The target is the sulfur reduction protein DsrE from Lactiplantibacillus.

Target sequence: MTNLVVHVDEPAKVAMAISNVQNFVAVRPTSTVVVVVNGPAITTLTTSAWDALRQALPQVEIDACHNAMASHQISKAQLPSTVTIVPAGVVRIADLQAEGYAYLRP

Starting nanobody, numbered sequentially along the chain: QVQLQESGGGLVQPGGSLRLSCIASGRLSSILQIGWFRQVPGKERTFVSGILPGGGATYYVNSVKGRFTISRDRAKNTVYLQMNSLKPEDTAVYYCAAYDIEELVLYWGQGTQVTVSS

The two are predicted to dock like this:
Amino acid sequence: MTNLVVHVDEPAKVAMAISNVQNFVAVRPTSTVVVVVNGPAITTLTTSAWDALRQALPQVEIDACHNAMASHQISKAQLPSTVTIVPAGVVRIADLQAEGYAYLRP
Amino acid sequence: QVQLQESGGGLVQPGGSLRLSCIASGRLSSILQIGWFRQVPGKERTFVSGILPGGGATYYVNSVKGRFTISRDRAKNTVYLQMNSLKPEDTAVYYCAAYDIEELVLYWGQGTQVTVSS
């Protein structure tokens, strides 16, 4: 069983990231998928770009990097309640890889 | 288009059971997951349970695990939610939703009211 962490740090990559997640879930439905959003892509979490995925596949965890939120003046209140805030996206990714997650950057 | 029709809601006493049905029709080839959501007045819709068509993998929000069971009948294009050990906190409008991975949208049914009250 392969678990996957998907790293999205560029706004232009969100659509491809969503496609990759959907394909992975379809083939590996019992695996855990975590999406970690940092860098400039953090601003996409205040838009509708993630809404269908977030609502439809809540087994897919979406993590927001707090440091990126602070850099872009995004508060917790601006994010959907289903998004998990982590202190640092890079640390979350490193911890997941230490647990054996495969890493994908679309 | 995808059309979803819910049924099976109603009034039940705490500890009781209900079975919701969702009949799906239309273009289903791009639907990855069908699931149930619920909404309490004044709050957003929240996920309850989902099922993948291929492998039958199921997902539940923690508050319903062990009490609710999602299943499907492929021949009838119908998804069921068996709700056991119902609590007043389960009172909500329950919506069936289908996730279309080609259009990246959710299709919604009309909703069915579930009321758990003594």

All structures, and all judgments of whether a change helps or harms binding, are computed rather than measured.

## Round 1

Once Gln33→Asp and Tyr59→Glu are made, the predicted interaction is undermined, so the starting design remains the reference. Binder Gln33 (CDR1) hydrogen-bonds to target Gln59 and the Ala56 backbone, and binder Tyr59 (CDR2) to the target's Pro29 backbone. The variant cannot be placed reliably, perhaps because carboxylates cannot donate hydrogen bonds to backbone carbonyls.

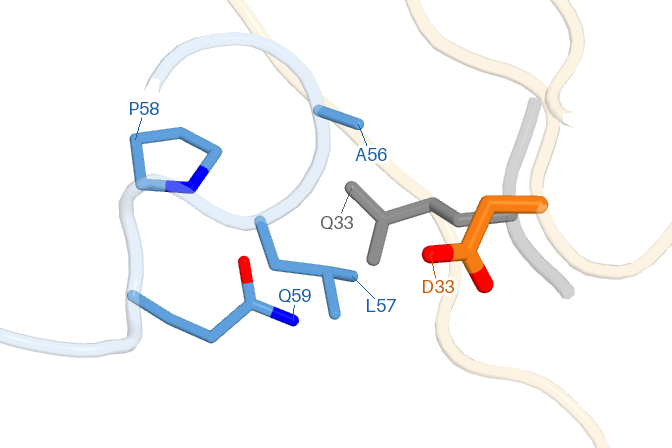
Gln33→Asp is overlaid on the reference pose near target Ala56 and Gln59, with the old side chain gray, the new orange and the target blue. Dashes in these pictures mark polar contacts in a single prediction; the text follows the consensus of the predictions, so the two can differ.

## Round 2

I'd call Leu52→Met with Gly55→Ser a predicted winner, and this CDR2 pair enters the reference. Flexible Met52 keeps leucine's nonpolar contacts with target Val25 and Pro29, while Ser55 reaches that proline where glycine had no steady contact. Either could account for the gain, which comes despite binder Tyr99 losing target Ala52 and Leu57.

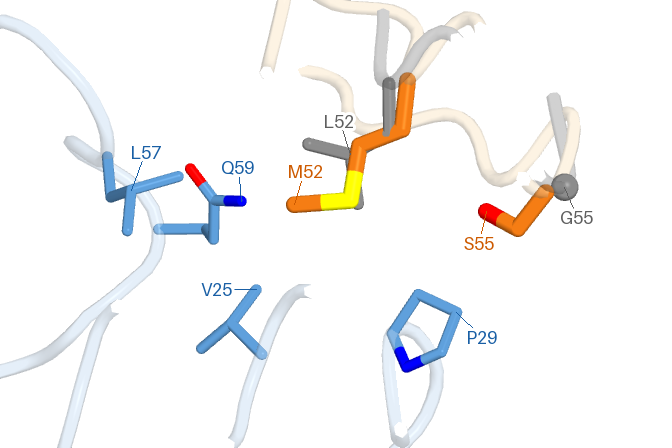
Leu52→Met and Gly55→Ser are shown with target Val25 and Pro29.

## Round 3

Next to the reference, the Ala57→Met, Tyr99→Ile variant is predicted to bind far worse. Binder Ala57 (CDR2) rests on target Pro29, and Tyr99 (CDR3) bridges two target helices, hydrogen-bonding to Gln22 and touching Ala56. No dependable pose remains. Branched isoleucine may fit poorly where a flat ring lay, though Met57 could also be responsible.

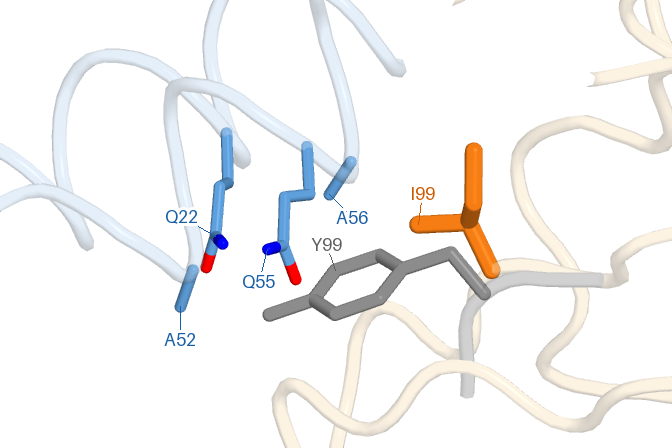
Tyr99→Ile is shown with target Gln22 and Ala56.

## Round 4

What is modeled here is Gln33→Asn with Tyr99→Gln, and it appears to impair binding severely. Both new residues can form hydrogen bonds, yet the binder's placement becomes uncertain. Asparagine may be too short to reach target Ala56 and Gln59, and glutamine offers Ala56 less nonpolar surface than tyrosine.

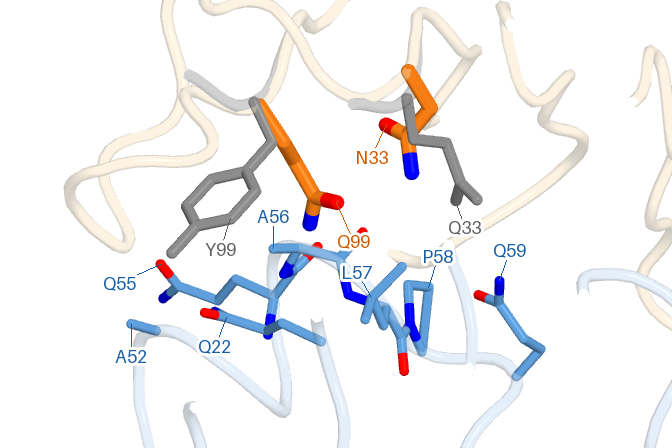
Tyr99→Gln and Gln33→Asn are overlaid on the reference pose near target Gln22, Ala56 and Gln59.

## Round 5

With Gln33→Arg and Tyr99→His, binding is expected to fall far below the reference. Both original residues meet target Ala56, where a long cation and a smaller, more polar ring may be poor substitutes. With no trustworthy pose, this remains an inference.

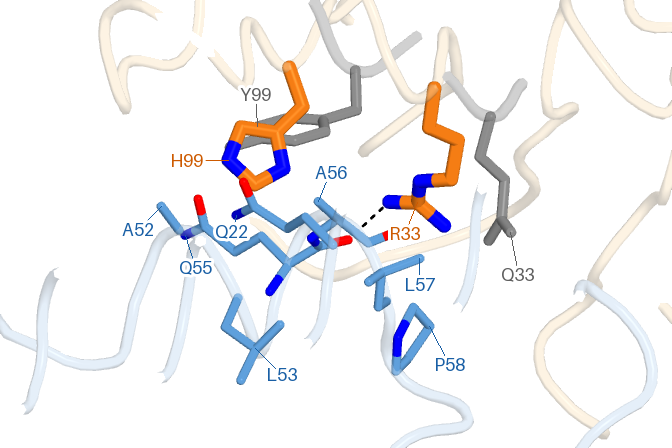
Gln33→Arg and Tyr99→His are shown with target Gln22, Ala56 and Leu57.

## Round 6

Once Leu32→Asp and Ser55→Asp are made, the predicted interaction is badly undermined. Binder Leu32 (CDR1) lies against target Ala26 and Leu57, and Ser55 against Pro29. The variant finds no settled position, plausibly because these nonpolar partners cannot repay the cost of stripping water from a charge.

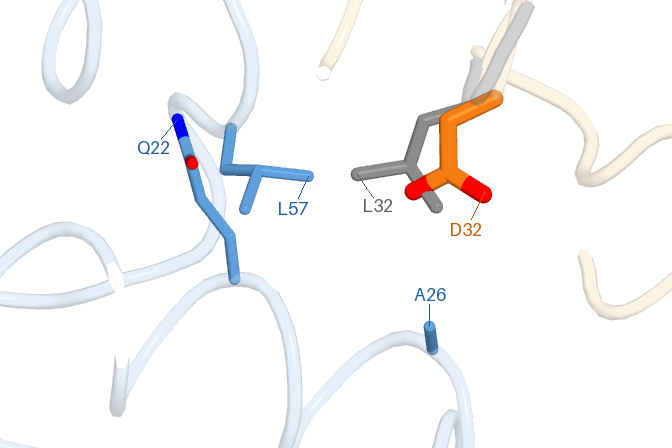
Leu32→Asp is overlaid on the reference pose near target Ala26 and Leu57.

## Round 7

I'd call Leu32→Tyr, Gln33→Lys and Tyr59→Met together a heavy predicted loser. Tyrosine may crowd target Ala26 and Leu57, lysine brings charge near Ala56, and methionine cannot reproduce the hydrogen bond to the Pro29 backbone. The modeled complex is too uncertain to separate these effects.

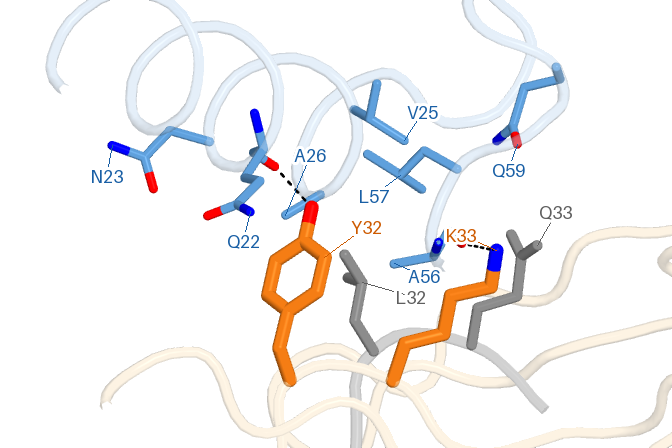
Gln33→Lys and Leu32→Tyr are shown with target Ala26, Ala56 and Leu57.

## Round 8

Next to the reference, the Tyr59→Arg, Tyr99→Lys variant is predicted to bind much more weakly. The tyrosines combine hydrogen bonds, to target Pro29 and Gln22, with packing against target Gln59 and Ala56. Flexible cations can donate hydrogen bonds but lack the rigid rings, which may be why no clear pose emerges.

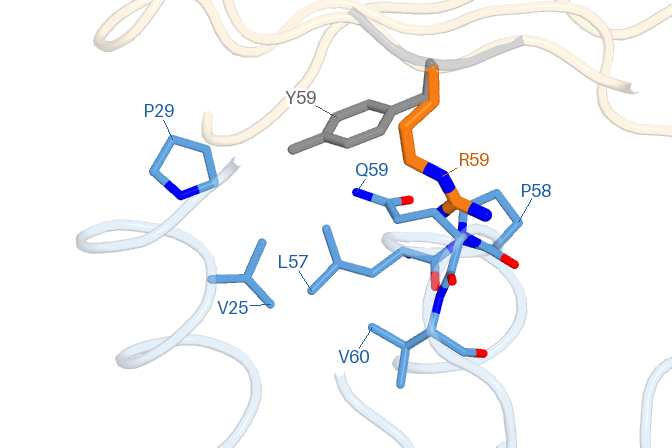
Tyr59→Arg is overlaid on the reference pose near target Pro29 and Gln59.

## Round 9

The model here carries Tyr99→Phe alone, which appears to enhance binding and joins the reference. Removing the hydroxyl ends the hydrogen bond to target Gln22, but the ring now lies against that residue as well as Ala56. In this setting, aromatic packing seems to matter more than the bond.

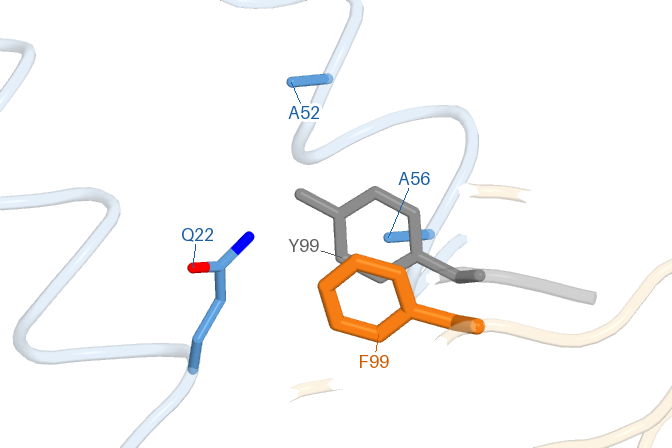
Tyr99→Phe is shown with target Gln22, Ala52 and Ala56.

## Round 10

With Pro53→Ala and Phe99→Tyr, binding is expected to increase, and both are kept. Tyr99 regains its hydrogen bond to target Gln22 and also contacts Ala52 and Leu57. Binder Gln33 picks up target Leu57 and binder Leu106 picks up Ala56, while Met52 and Ser55 lose their packing on target Pro29.

This design differs from that of round 2 only by Ala53, so alanine helps when tyrosine is present. Neither proline nor alanine at this CDR2 position steadily touches the target, which suggests an indirect effect, perhaps a more relaxed loop.

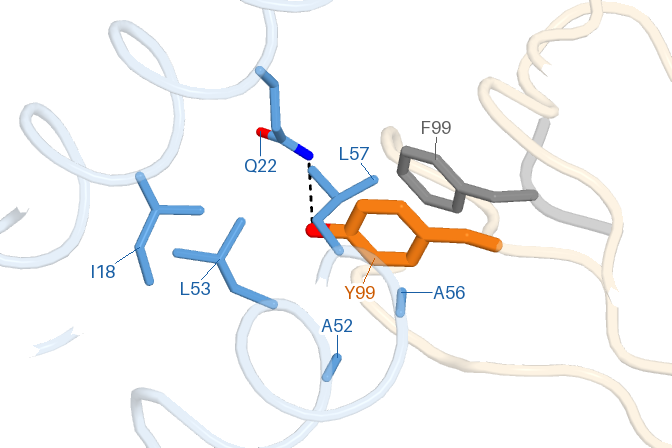
Phe99→Tyr is shown with target Gln22, Ala52, Ala56 and Leu57.

## Round 11

Once Gln33→Ile, Ala57→Tyr and Ile101→Asn are made, the predicted interaction is strengthened, and all three carry forward. Ile33 trades glutamine's hydrogen bonds for nonpolar contact with target Ala56 and Leu57. The larger Tyr57 extends from target Pro29 to Thr30. Asn101 (CDR3) stays against target Gln22 and adds a hydrogen bond through its own backbone. Binder Tyr99 also exchanges target Leu57 for Leu53. Better nonpolar coverage is a plausible cause, but no substitution is isolated.

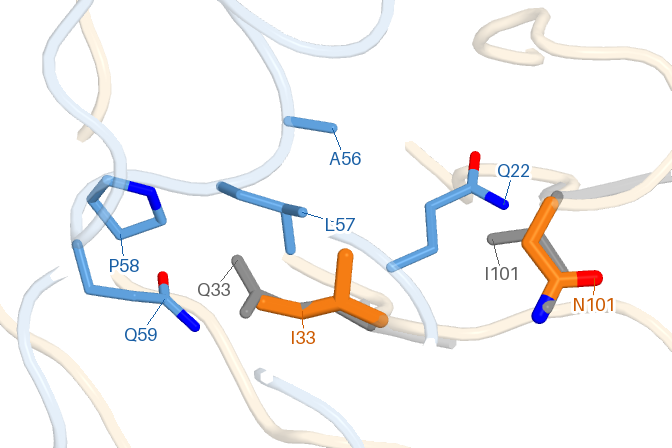
Gln33→Ile and Ile101→Asn are shown with target Gln22, Ala56 and Leu57.

## Round 12

I'd call Leu32→Ile a predicted loser by a wide margin. Leucine fits against target Gln22, Ala26 and Leu57, whereas its isomer leaves the binder without a credible placement. The two are similarly hydrophobic, so shape is the likely issue: isoleucine branches closer to the backbone.

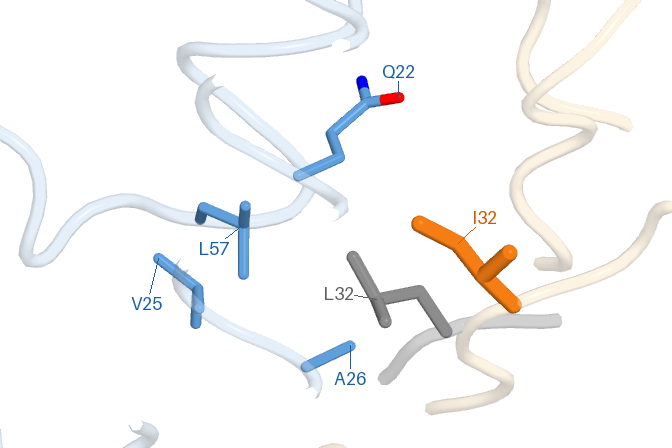
Leu32→Ile is shown with target Gln22, Ala26 and Leu57.

## Round 13

Next to the reference, the Tyr99→Phe, Leu104→Tyr variant is predicted to bind far worse. Binder Leu104 (CDR3) touches target Ile18, where a bulky ring may not fit. Phenylalanine helped in round 9, which casts suspicion on Tyr104, but the hydroxyl's bond to target Gln22 may matter more now. The doubtful pose cannot settle this.

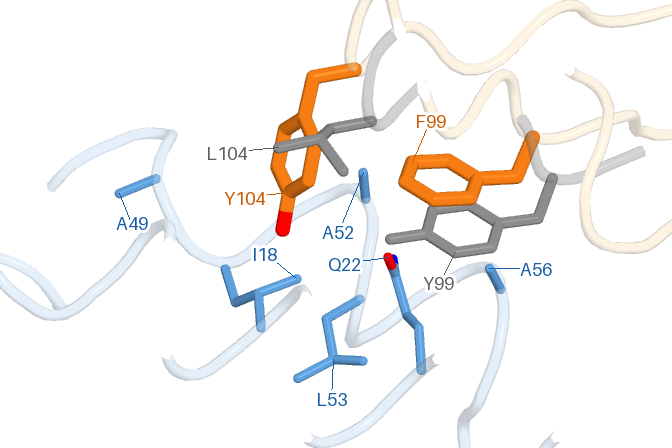
Tyr99→Phe and Leu104→Tyr are shown with target Ile18, Gln22 and Ala56.

## Round 14

What is modeled in this case is Ser55→Trp, and it appears to impair binding greatly. Serine only grazes target Pro29, and tryptophan makes no consistent target contact. The contacts do not explain so large a loss, although a bulky residue could disturb CDR2.

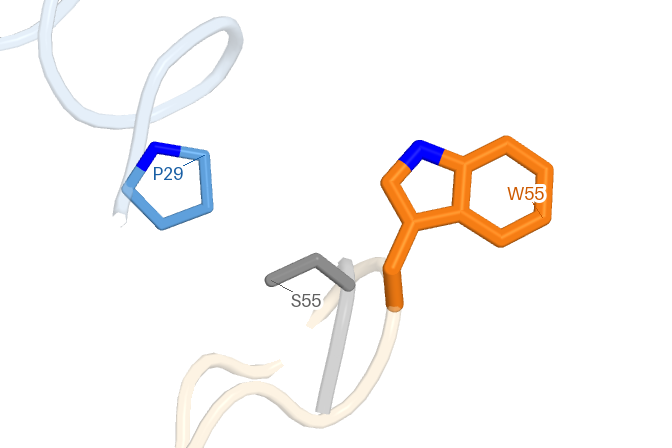
Ser55→Trp is shown with target Pro29.

## Round 15

With Tyr57→Asn and Tyr99→Leu, binding is expected to drop sharply. Asparagine offers less surface to target Pro29 and Thr30. Leucine cannot hydrogen-bond to target Gln22 and may not span Ala52, Leu53 and Ala56. Either loss could explain why the model no longer places the binder convincingly.

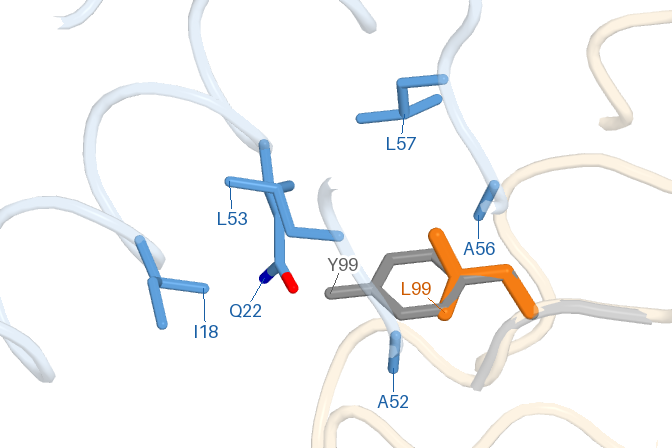
Tyr99→Leu is overlaid on the reference pose near target Gln22, Ala52, Leu53 and Ala56.

## Round 16

Once Tyr99→His and Asn101→Val are made, the predicted interaction is greatly weakened. Both original residues hydrogen-bond to target Gln22, and the variant has no reliable pose. Valine retains the backbone used for the bond at 101, so histidine, also present in round 5, is the likelier cause, though unproven.

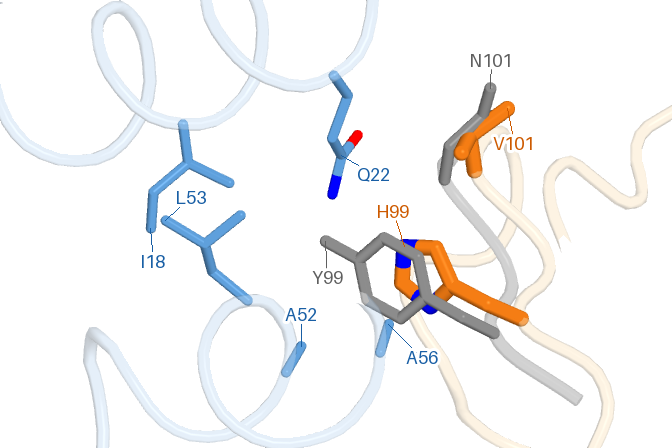
Tyr99→His and Asn101→Val are shown with target Gln22, Ala52 and Ala56.

## Round 17

I'd call Asn101→Ile with Leu104→Val a predicted winner, and the pair enters the reference. Ile101 preserves both the packing and the backbone bond to target Gln22, so asparagine's amide is dispensable. Where leucine rested on target Ile18, Val104 merely brushes Ile18, Gln22 and Ala52. Binder Tyr99 regains target Leu57, perhaps because these changes let CDR3 sit more closely.

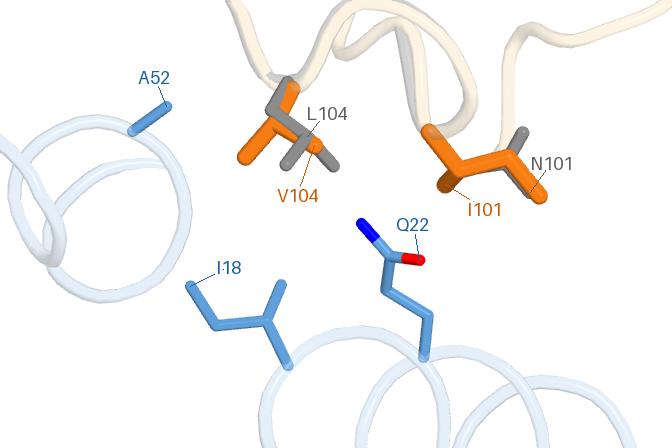
Leu104→Val and Asn101→Ile are shown with target Ile18, Gln22 and Ala52.

## Round 18

Next to the reference, the Tyr59→Phe, Leu106→Tyr variant is predicted to bind far more weakly. Phenylalanine keeps the ring that meets target Pro29, Pro58 and Gln59, but lacks the hydroxyl for bonding to the Pro29 backbone. Tyrosine may be too large where binder Leu106 (CDR3) meets target Gln55 and Ala56. The pose is unresolved, leaving both explanations open.

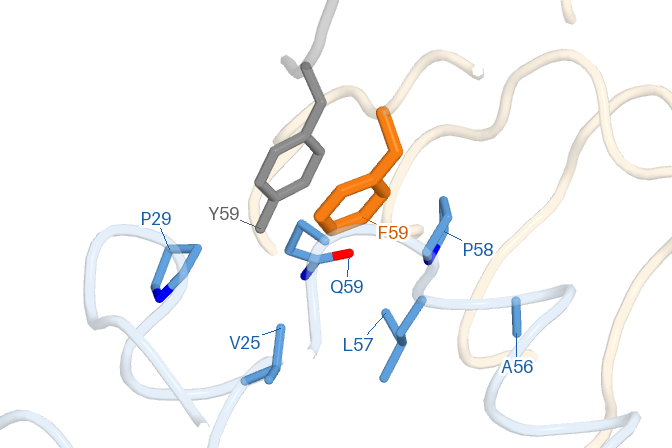
Tyr59→Phe is shown with target Pro29, Pro58 and Gln59.

## Round 19

The model here combines Met52→Asn and Val104→Leu, which appear to impair binding severely and leave the binder's position in doubt. Both original residues touch the target only lightly, Met52 at Val25, Ala26 and Pro29, so lost contacts explain little. Leu104 was tolerated earlier, which points tentatively to polar asparagine beside that nonpolar patch.

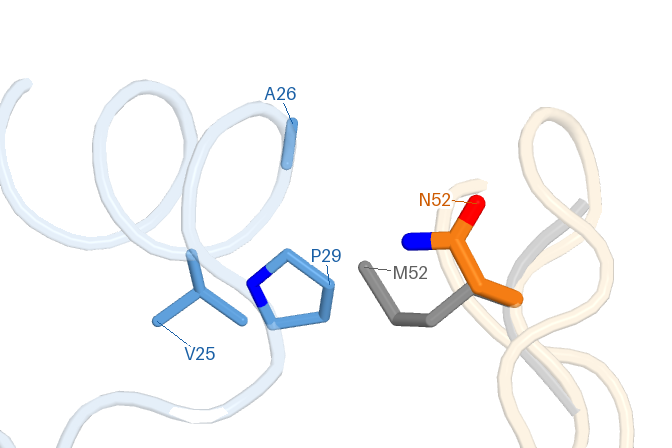
Met52→Asn is overlaid on the reference pose near target Val25, Ala26 and Pro29.

## What the target wants

The best design is that of round 17, predicted to bind far better than the start through a confidently modeled interface. It carries Gln33→Ile, Leu52→Met, Pro53→Ala, Gly55→Ser, Ala57→Tyr and Leu104→Val.

Final sequence: QVQLQESGGGLVQPGGSLRLSCIASGRLSSILIIGWFRQVPGKERTFVSGIMAGSGYTYYVNSVKGRFTISRDRAKNTVYLQMNSLKPEDTAVYYCAAYDIEEVVLYWGQGTQVTVSS

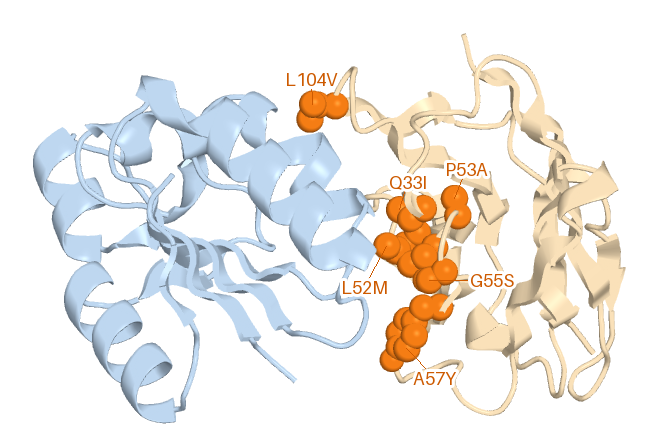
The final complex is shown with the target pale blue, the binder pale orange and side chains that differ from the start as orange spheres.

The predictions favor mostly nonpolar contact with the target's two helices and adjoining loops. Binder position 99 is central and prefers a six-membered aromatic ring, with tyrosine both hydrogen-bonding to target Gln22 and covering Ala52, Leu53, Ala56 and Leu57. Leucine's particular shape suits position 32, against target Ala26 and Leu57. Aliphatic Ile33 and Leu106 meet target Ala56, while Ile101 engages target Gln22 through both side chain and backbone.

On the loops, the favored design uses Tyr57 against target Pro29 and Thr30, and Tyr59 to bond to the Pro29 backbone. Binder framework residues Phe37 and Phe47, never varied, contact target Gln55 and Pro58. At the margins, the predictions favor alanine over proline at binder position 53, and accommodate Met52, Ser55 and Val104.

They argue most directly against isoleucine at 32 and tryptophan at 55, each tested alone. Evidence from combined substitutions also discourages charges at the interface, histidine or nonaromatic residues at 99, loss of the hydroxyl at 59, a polar residue at 52, and bulky rings at 104 or 106.